The target is a DUF2188 domain-containing protein from Lysobacter.

Target sequence: MRRVTFYAMQVGDHWEVACSQRGIEPQRHEDRARALAAAQEGAQGLWARERIATAVVVSEDDGGWHQAATYGDLLDF

Starting nanobody, numbered sequentially along its chain: QVQLQESGGGLVQAGGSLRLSCAVSGIISSIEPIYWYRQAPGKQRELVAIIFAFGLLIYADSAKGRFTISRDNTKNTVYLQMDNLKPEDTAVYYCNAFALNRNYWGQGTQVTVSS

This is the structural model for those sequences.
């Protein structure tokens, strides 16, 4: 089982939020704080509405990523 | 465990093309996004392109219109086709995956574009 992941990422001089679920278009944001907040709202909302476990992953300044939040538990099978 | 191996770098004249490969092994290779970064001497690594498992593509502005990211799931390989290369594209190119709360990086492949 996998979380649907929202990515808050720096792309050049702006930030974008993208999602690992089909049908959600990337959203442009002017800074990290706005991108992170939008990713968290998306992830939390998807859990609340659909009971789909989610995560937020954020880009690092020098490349790479870290997981900033999760919503909902994965069932252990 | 995830392992990434880049290949395909080299020396090319401006205006030329190269195709980089990122061979991905491990239990998450087909469902995680794969990222290309590059790092020029004295600079931070910067994002070049992303390919998500279901096909969403994201490009940095410097790559749009010249670079194409793609995936061959039968070979667990992600490609970066680089066309109309410029001297400013000279860098070590890295592929990256984030899985199991860990970053995985290849060792990099050098791309050098001469004028």
């Amino acid at each position: 089982m996998r979380r649907v992941t929202f990515y808050a990422m720096q792309v050049g001089d702006h930030w974008e939020v993208a999602c690992s679920q089909r049908g959600i278009e990337p959203q442009r944001h002017e800074d990290r704080a706005r991108a992170l907040a939008a990713a968290q709202e998306g992830a939390q909302g998807l859990w609340a509405r659909e009971r789909i476990a989610t995560a937020v992953v954020v880009s690092e300044d020098d490349g790479g990523w870290h997981q900033a939040a999760t919503y909902g538990d994965l069932l252990d099978f | 465990q995830v392992q990434l191996q880049e290949s395909g770098g080299g020396l090319v004249q401006a205006g030329g093309s190269l195709r980089l490969s990122c061979a991905v092994s491990g239990i998450i290779s087909s469902i995680e996004p794969i990222y290309w970064y590059r790092q020029a001497p004295g600079k931070q690594r910067e994002l070049v392109a992303i390919i998500f498992a279901f096909g969403l593509l994201i490009y940095a502005d410097s790559a749009k219109g010249r670079f194409t990211i793609s995936r061959d799931n039968t070979k667990n390989t992600v490609y970066l086709q680089m066309d109309n290369l410029k001297p400013e594209d000279t860098a070590v190119y890295y592929c990256n995956a984030f899985a199991l709360n860990r970053n995985y990086w290849g060792q990099g492949t050098q791309v050098t574009v001469s004028s």

All structures and binding effects here, however plausible, are computed predictions rather than measurements.

## Round 1: Y35W

Under Y35W, interaction with the target is predicted to be essentially unaffected. In the binder's CDR1, Tyr35 rests against target Trp65, and tryptophan also reaches target Tyr7. Binder Arg45 loses its backbone hydrogen bond to target Asp62, perhaps offsetting the gain. The starting nanobody remains the parent sequence, which changes only when a variant improves on it.

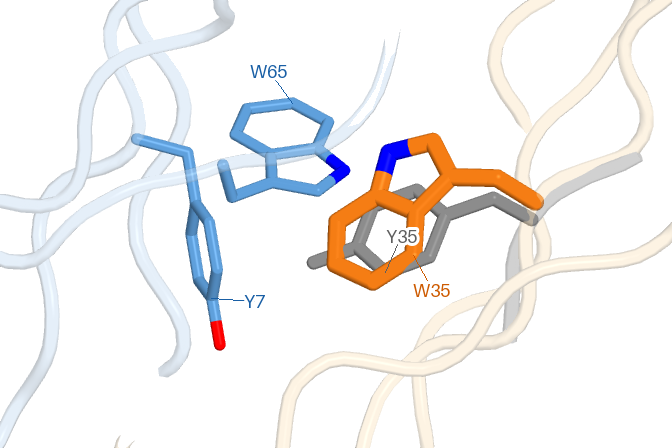
Y35W beside target Tyr7 and Trp65, with the old side chain gray, the new one orange and target residues blue. Here and below, any dashes link polar atoms that lie close in one sampled model; the description keeps to bonds found in a majority of the models.

## Round 2: I28N/F98M/N103L

Against the parent sequence, I28N/F98M/N103L is predicted to give a poorer binder. In CDR3, Met98 loses the contacts of Phe98 with target Val57 and His66, while Leu103 cannot reproduce the hydrogen bond from Asn103 to the target's Trp65 backbone. The binder shifts, and CDR1 lets go of target Arg2 and Tyr7. Binder residue 28 has no stable contact in either form.

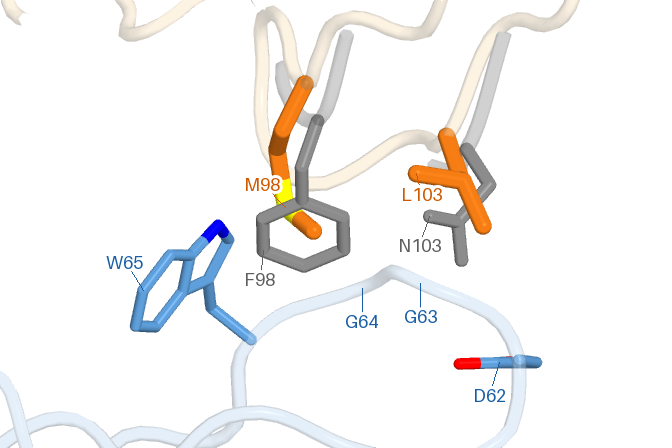
F98M/N103L near target Asp62 to Trp65, with the old binder laid onto the new pose.

## Round 3: I31Q/E32Q/N101T

With I31Q/E32Q/N101T in place, the target is expected to be engaged less well. Binder Gln31 adds hydrogen bonds to target Arg2, but neutralizing Glu32 removes a salt bridge to that same arginine, possibly an unequal trade. The binder's Arg45 also loses its bond to target Asp62, while residue 101 still only grazes target Gln67.

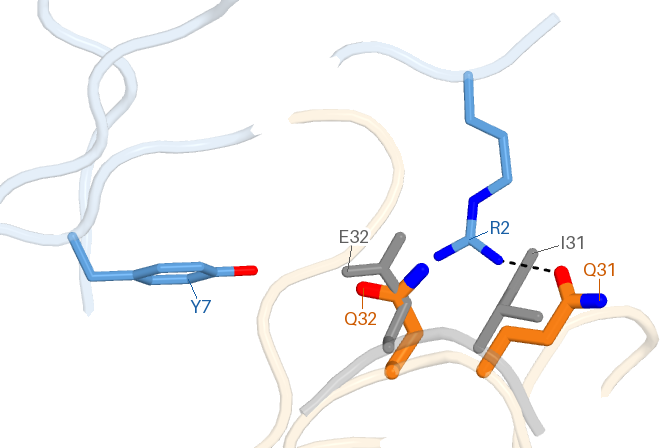
I31Q/E32Q beside target Arg2 and Tyr7.

## Round 4: Y59M

Under Y59M, predicted binding is about the same. Both side chains at this CDR2 position merely brush target Val11, so the ring probably has little to contribute.

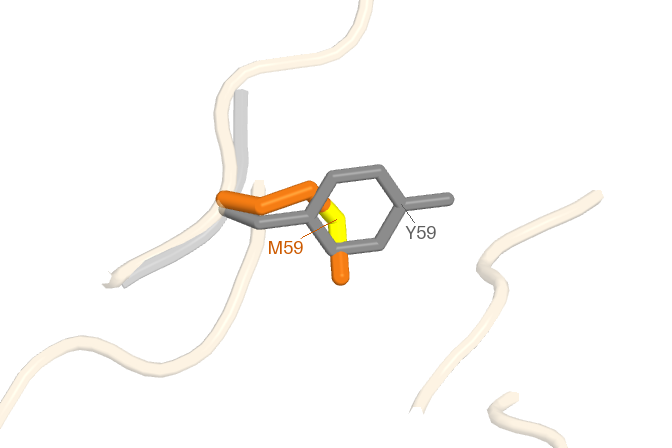
Y59M, with no target residue close enough to draw.

## Round 5: N103F

N103F is predicted to make a far poorer binder than the parent sequence. Binder Asn103 lies against target Gly64 and bonds to the Trp65 backbone, whereas the variant cannot be placed reliably on the target. A bulky ring with no hydrogen-bonding group probably suits this close approach to the main chain badly.

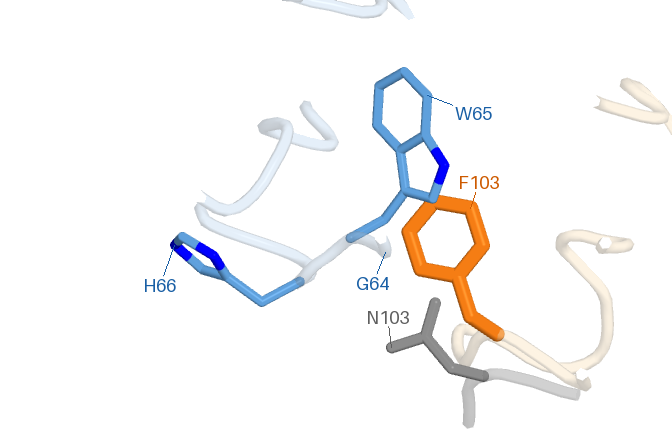
N103F laid onto the earlier pose, near target Gly64, Trp65 and His66.

## Round 6: Y35I

With Y35I in place, the target is predicted to be engaged better. Binder Ile35 keeps the contact with target Trp65, which binder Ile50 now joins, and binder Phe52 gains target Met9. The smaller, branched side chain may let its neighbors settle closer to this hydrophobic surface. The variant becomes the parent sequence.

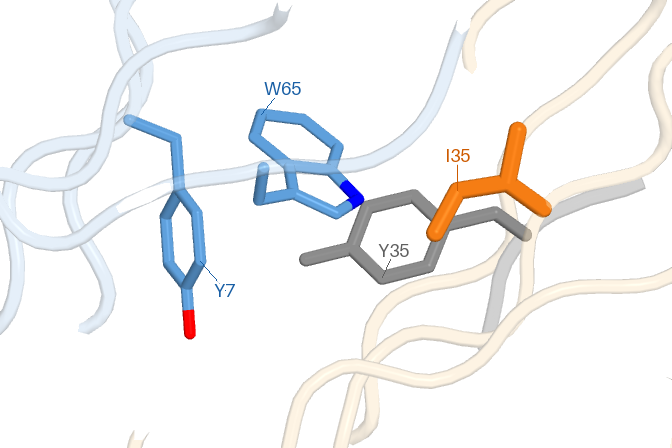
Y35I beside target Tyr7 and Trp65.

## Round 7: F52V/F54W/F98Y

Under F52V/F54W/F98Y, the computed interaction hardly changes. In CDR2, Val52 gives up the packing of Phe52 on target Tyr7, Met9 and Ala18. However, binder Trp54 adds hydrogen bonds to the target backbone at Cys19 and Ser20, and binder Tyr98 does so at Gln67. Gains and losses may cancel.

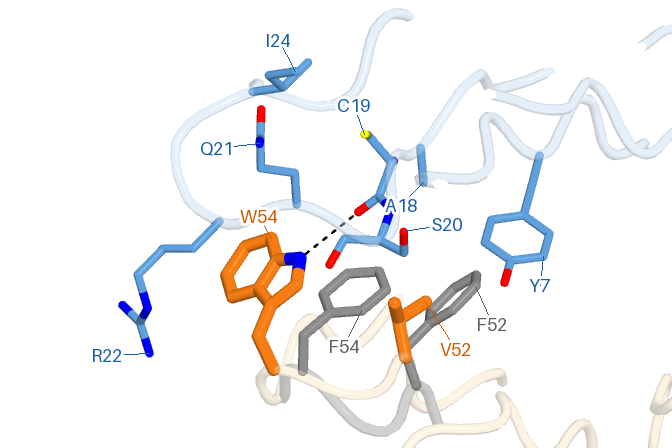
F52V/F54W near target Tyr7 and Ala18 to Arg22.

## Round 8: I31L/F52Q/L56H

Against the parent sequence, I31L/F52Q/L56H is predicted to weaken binding. The binder's polar Gln52 only skims the patch that Phe52 covers, a likely cost even though His56 adds target Glu25 to the existing Pro26 contact. Binder residue 31 makes no lasting contact before or after.

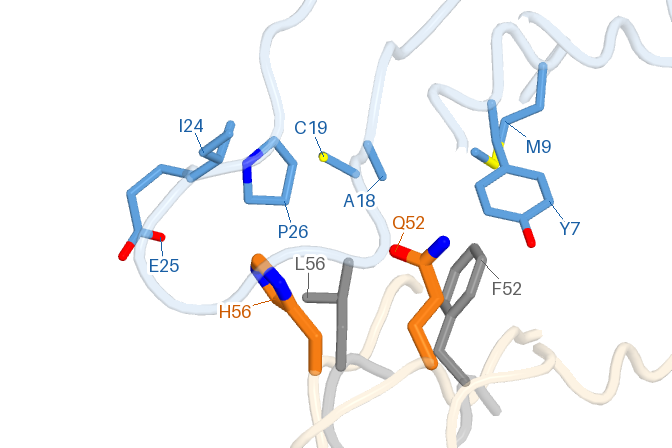
F52Q/L56H near target Tyr7, Met9, Ala18, Glu25 and Pro26.

## Round 9: F54N/N96I/F98W

With F54N/N96I/F98W in place, modelled engagement roughly matches that of the parent sequence. Binder Trp98 covers the same target residues as Phe98, and Asn54 trades packing for hydrogen bonds to the backbone of target Cys19 and Ser20. Binder Ile96 loses the bond from Asn96 to target Trp65, but new framework bonds to target Asp62 and Gly63 may compensate.

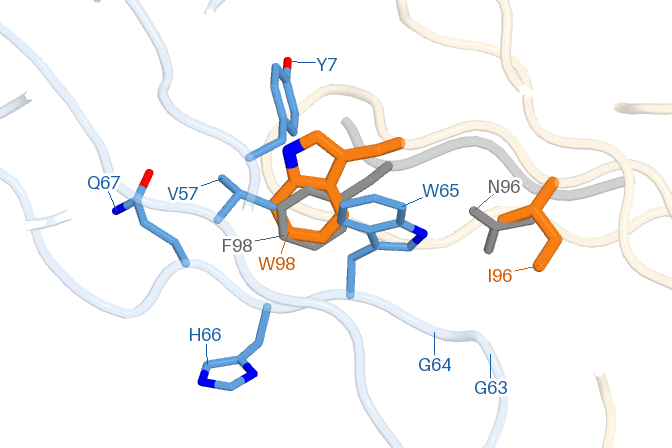
N96I/F98W near target Val57 and Gly63 to Gln67.

## Round 10: I35W/F52Y/Y59W

Under I35W/F52Y/Y59W, interaction is predicted to be strongly disfavored. Binder Trp35 reaches target Tyr7, but binder Ile50 leaves target Trp65, and binder Tyr52 loses target Met9 and Ala18. Binder residue 59 stays peripheral. The packing gained in round 6 is thus undone, possibly through crowding.

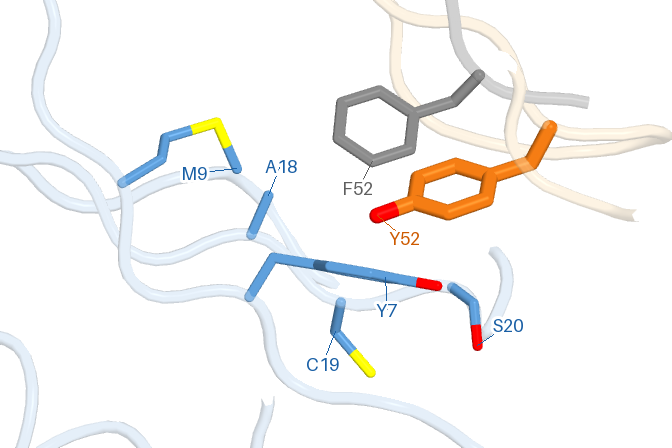
F52Y near target Tyr7, Met9 and Ala18.

## Round 11: E32V/F54L/N101L

E32V/F54L/N101L is predicted to give a better binder than the parent sequence. Binder Glu32 by now only grazes target Arg2, so valine sacrifices little. Binder Leu54 sits more loosely near target Ser20 than Phe54, Leu101 keeps target Gln67, and Arg45 gains a hydrogen bond to the target's Asp62 backbone. These contacts do not clearly explain the improvement. All three mutations are carried forward.

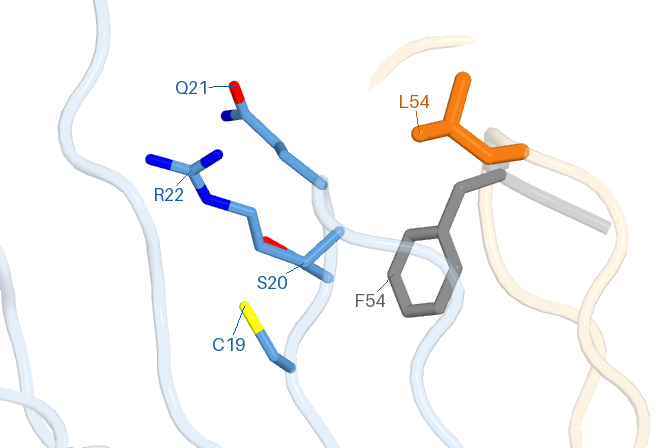
F54L beside target Cys19 to Arg22.

## Round 12: I35M/I58M/N103I

With I35M/I58M/N103I in place, predicted engagement is far worse, and no reliable binding arrangement emerges. In the parent sequence, Ile35 touches target Trp65, Ile58 touches target Met9 and Pro26, and Asn103 bonds to the target backbone. Round 5 makes the loss of Asn103 a suspect, though the methionines may contribute.

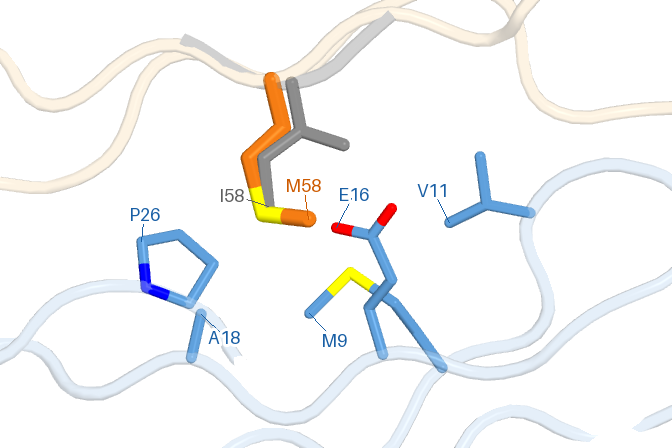
I58M near target Met9, Val11 and Pro26.

## Round 13: L54Y/L100G/L101N

Under L54Y/L100G/L101N, interaction is predicted to be favored. Where leucine sits loosely, binder Tyr54 lies along the target loop of Ser20, Gln21 and Arg22, making a backbone hydrogen bond to Arg22. Binder residue 100 still lacks a stable contact, and the restored Asn101 keeps target Gln67. Fuller loop packing is a plausible cause, though it is not isolated. This variant becomes the parent sequence.

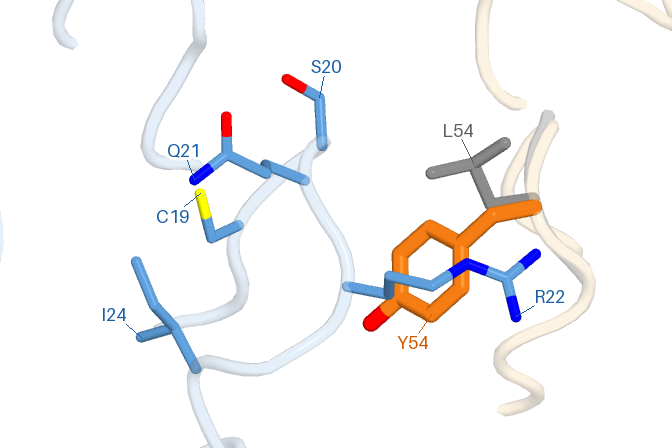
L54Y beside target Cys19 to Arg22 and Ile24.

## Round 14: F98Y/N101H/N103T

Against the parent sequence, F98Y/N101H/N103T is expected to bind less well. Binder Thr103 preserves the hydrogen bond to target Trp65, but Tyr98 loses target His66 and His101 loosens from target Gln67. Framework contacts with target Asp61, Asp62 and Gly64 are also lost, so preserving that bond appears insufficient.

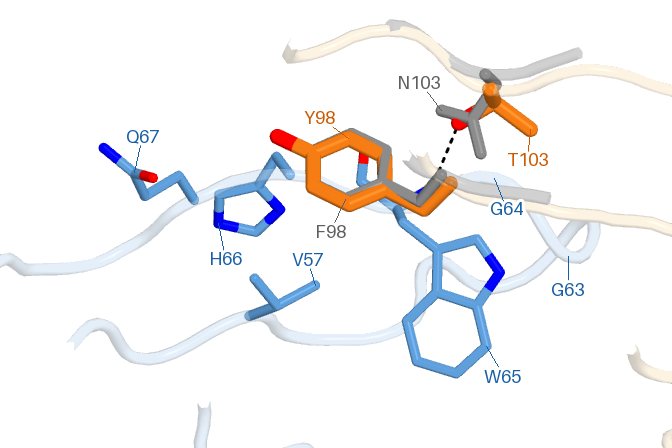
F98Y/N103T near target Val57 and Gly63 to Gln67.

## Round 15: F52L/Y54I/N101R

With F52L/Y54I/N101R in place, the target is predicted to be engaged much less well. Binder Leu52 keeps target Tyr7 but loses Met9, Ala18 and Cys19. Binder Ile54 loses target Gln21, while Arg101 retains target Gln67. The aliphatic replacements in CDR2 probably cover too little of the surface that the rings span.

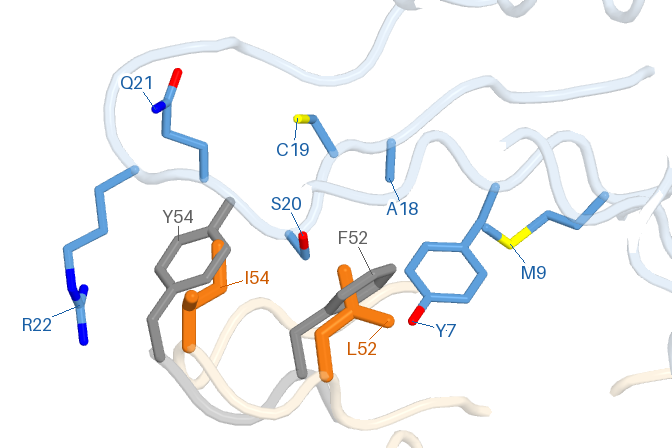
F52L/Y54I near target Tyr7, Met9 and Ala18 to Arg22.

## Round 16: I35V/F98T/N103S

Under I35V/F98T/N103S, the computed interaction is heavily disfavored. Each binder side chain shrinks: Val35 scarcely reaches target Trp65, Thr98 loses target Val57 and His66, and Ser103 lacks the bond to the target backbone. Together they appear to strip away much of the grip around target Trp65.

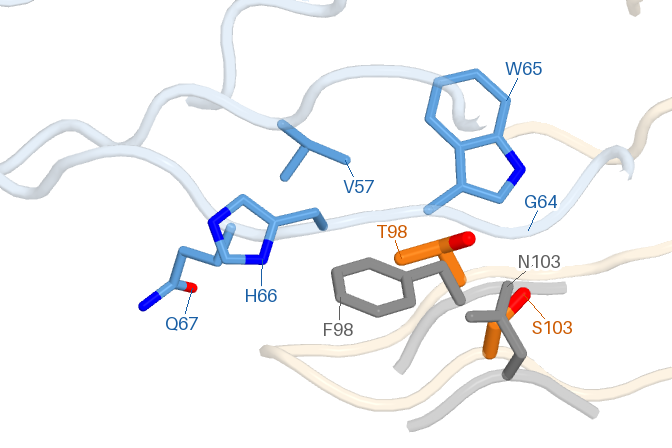
F98T/N103S near target Val57 and Gly64 to Gln67.

## Round 17: Y54R

Y54R is predicted to make a poorer binder than the parent sequence. Binder Arg54 touches only target Arg22, losing the backbone hydrogen bond and the packing on target Ser20 and Gln21. Reduced coverage and the meeting of two positive charges are both likely costs.

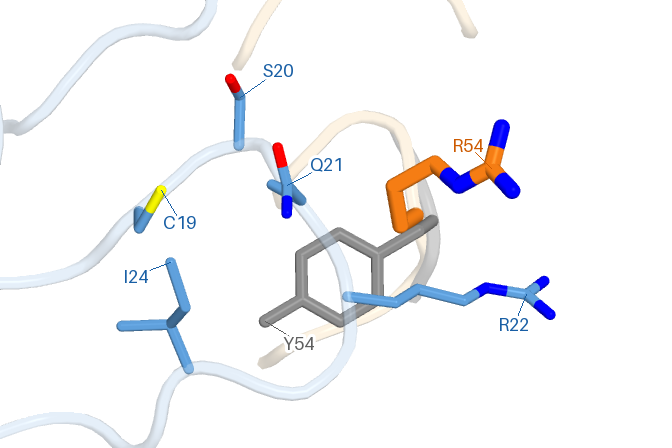
Y54R beside target Cys19 to Arg22 and Ile24.

## Round 18: P33L/N101D/N103A

With P33L/N101D/N103A in place, modelled engagement is far worse. Binder Leu33 keeps the proline's contact with target Tyr7, but Asp101 leaves target Gln67, and Ala103 loses the bond to target Trp65. Framework Tyr37 also releases target Gly63 and Gly64, suggesting a wider loosening.

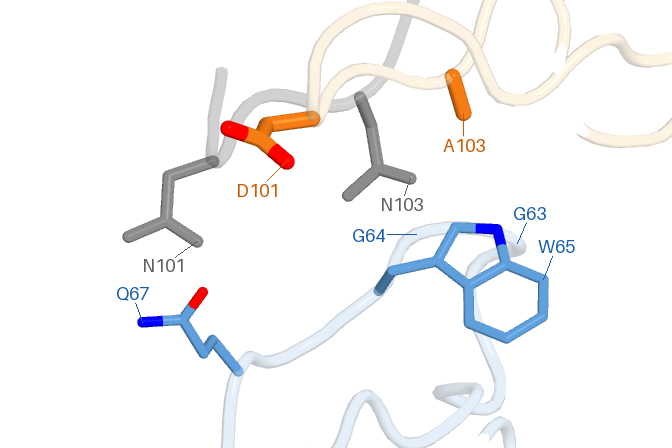
N101D/N103A near target Gly63, Gly64, Trp65 and Gln67.

## The resulting design

The best design comes from round 13. It carries E32V/Y35I/F54Y/L100G relative to the starting nanobody and is predicted to bind far better, with a confidently modelled interface.

Final sequence: QVQLQESGGGLVQAGGSLRLSCAVSGIISSIVPIIWYRQAPGKQRELVAIIFAYGLLIYADSAKGRFTISRDNTKNTVYLQMDNLKPEDTAVYYCNAFAGNRNYWGQGTQVTVSS

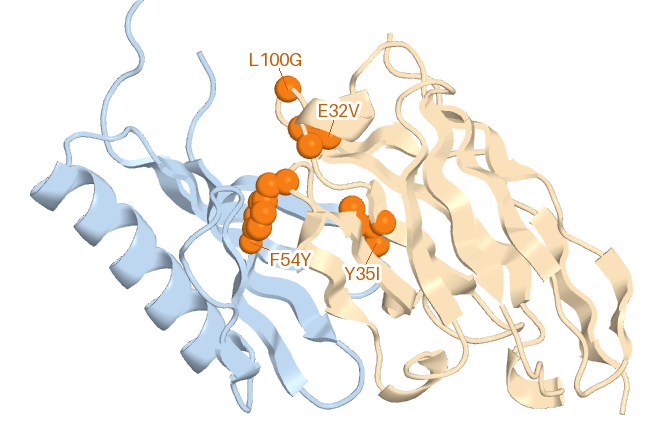
The final complex, with the target pale blue, the binder pale orange and side chains that differ from the start as orange spheres.

The predictions favor a binder that closely surrounds target Trp65. This calls for a compact hydrophobic isoleucine at binder position 35, an aromatic ring at 98, and asparagine at 103 to bond to the target backbone. Framework Tyr37, Gln44, Arg45 and Trp105 hold the adjoining target stretch from Asp61 to Gly64.

In CDR2, they favor Phe52 across target Tyr7, Met9 and Ala18, and an uncharged residue at the more tolerant position 54, where tyrosine covers the target's Ser20 to Arg22 loop. They argue against arginine at binder position 54, against shrinking several side chains around target Trp65 together, and against giving up binder Phe52 without compensating contacts. Most consistently, they favor keeping binder Asn103, since every variant that replaces it fares worse.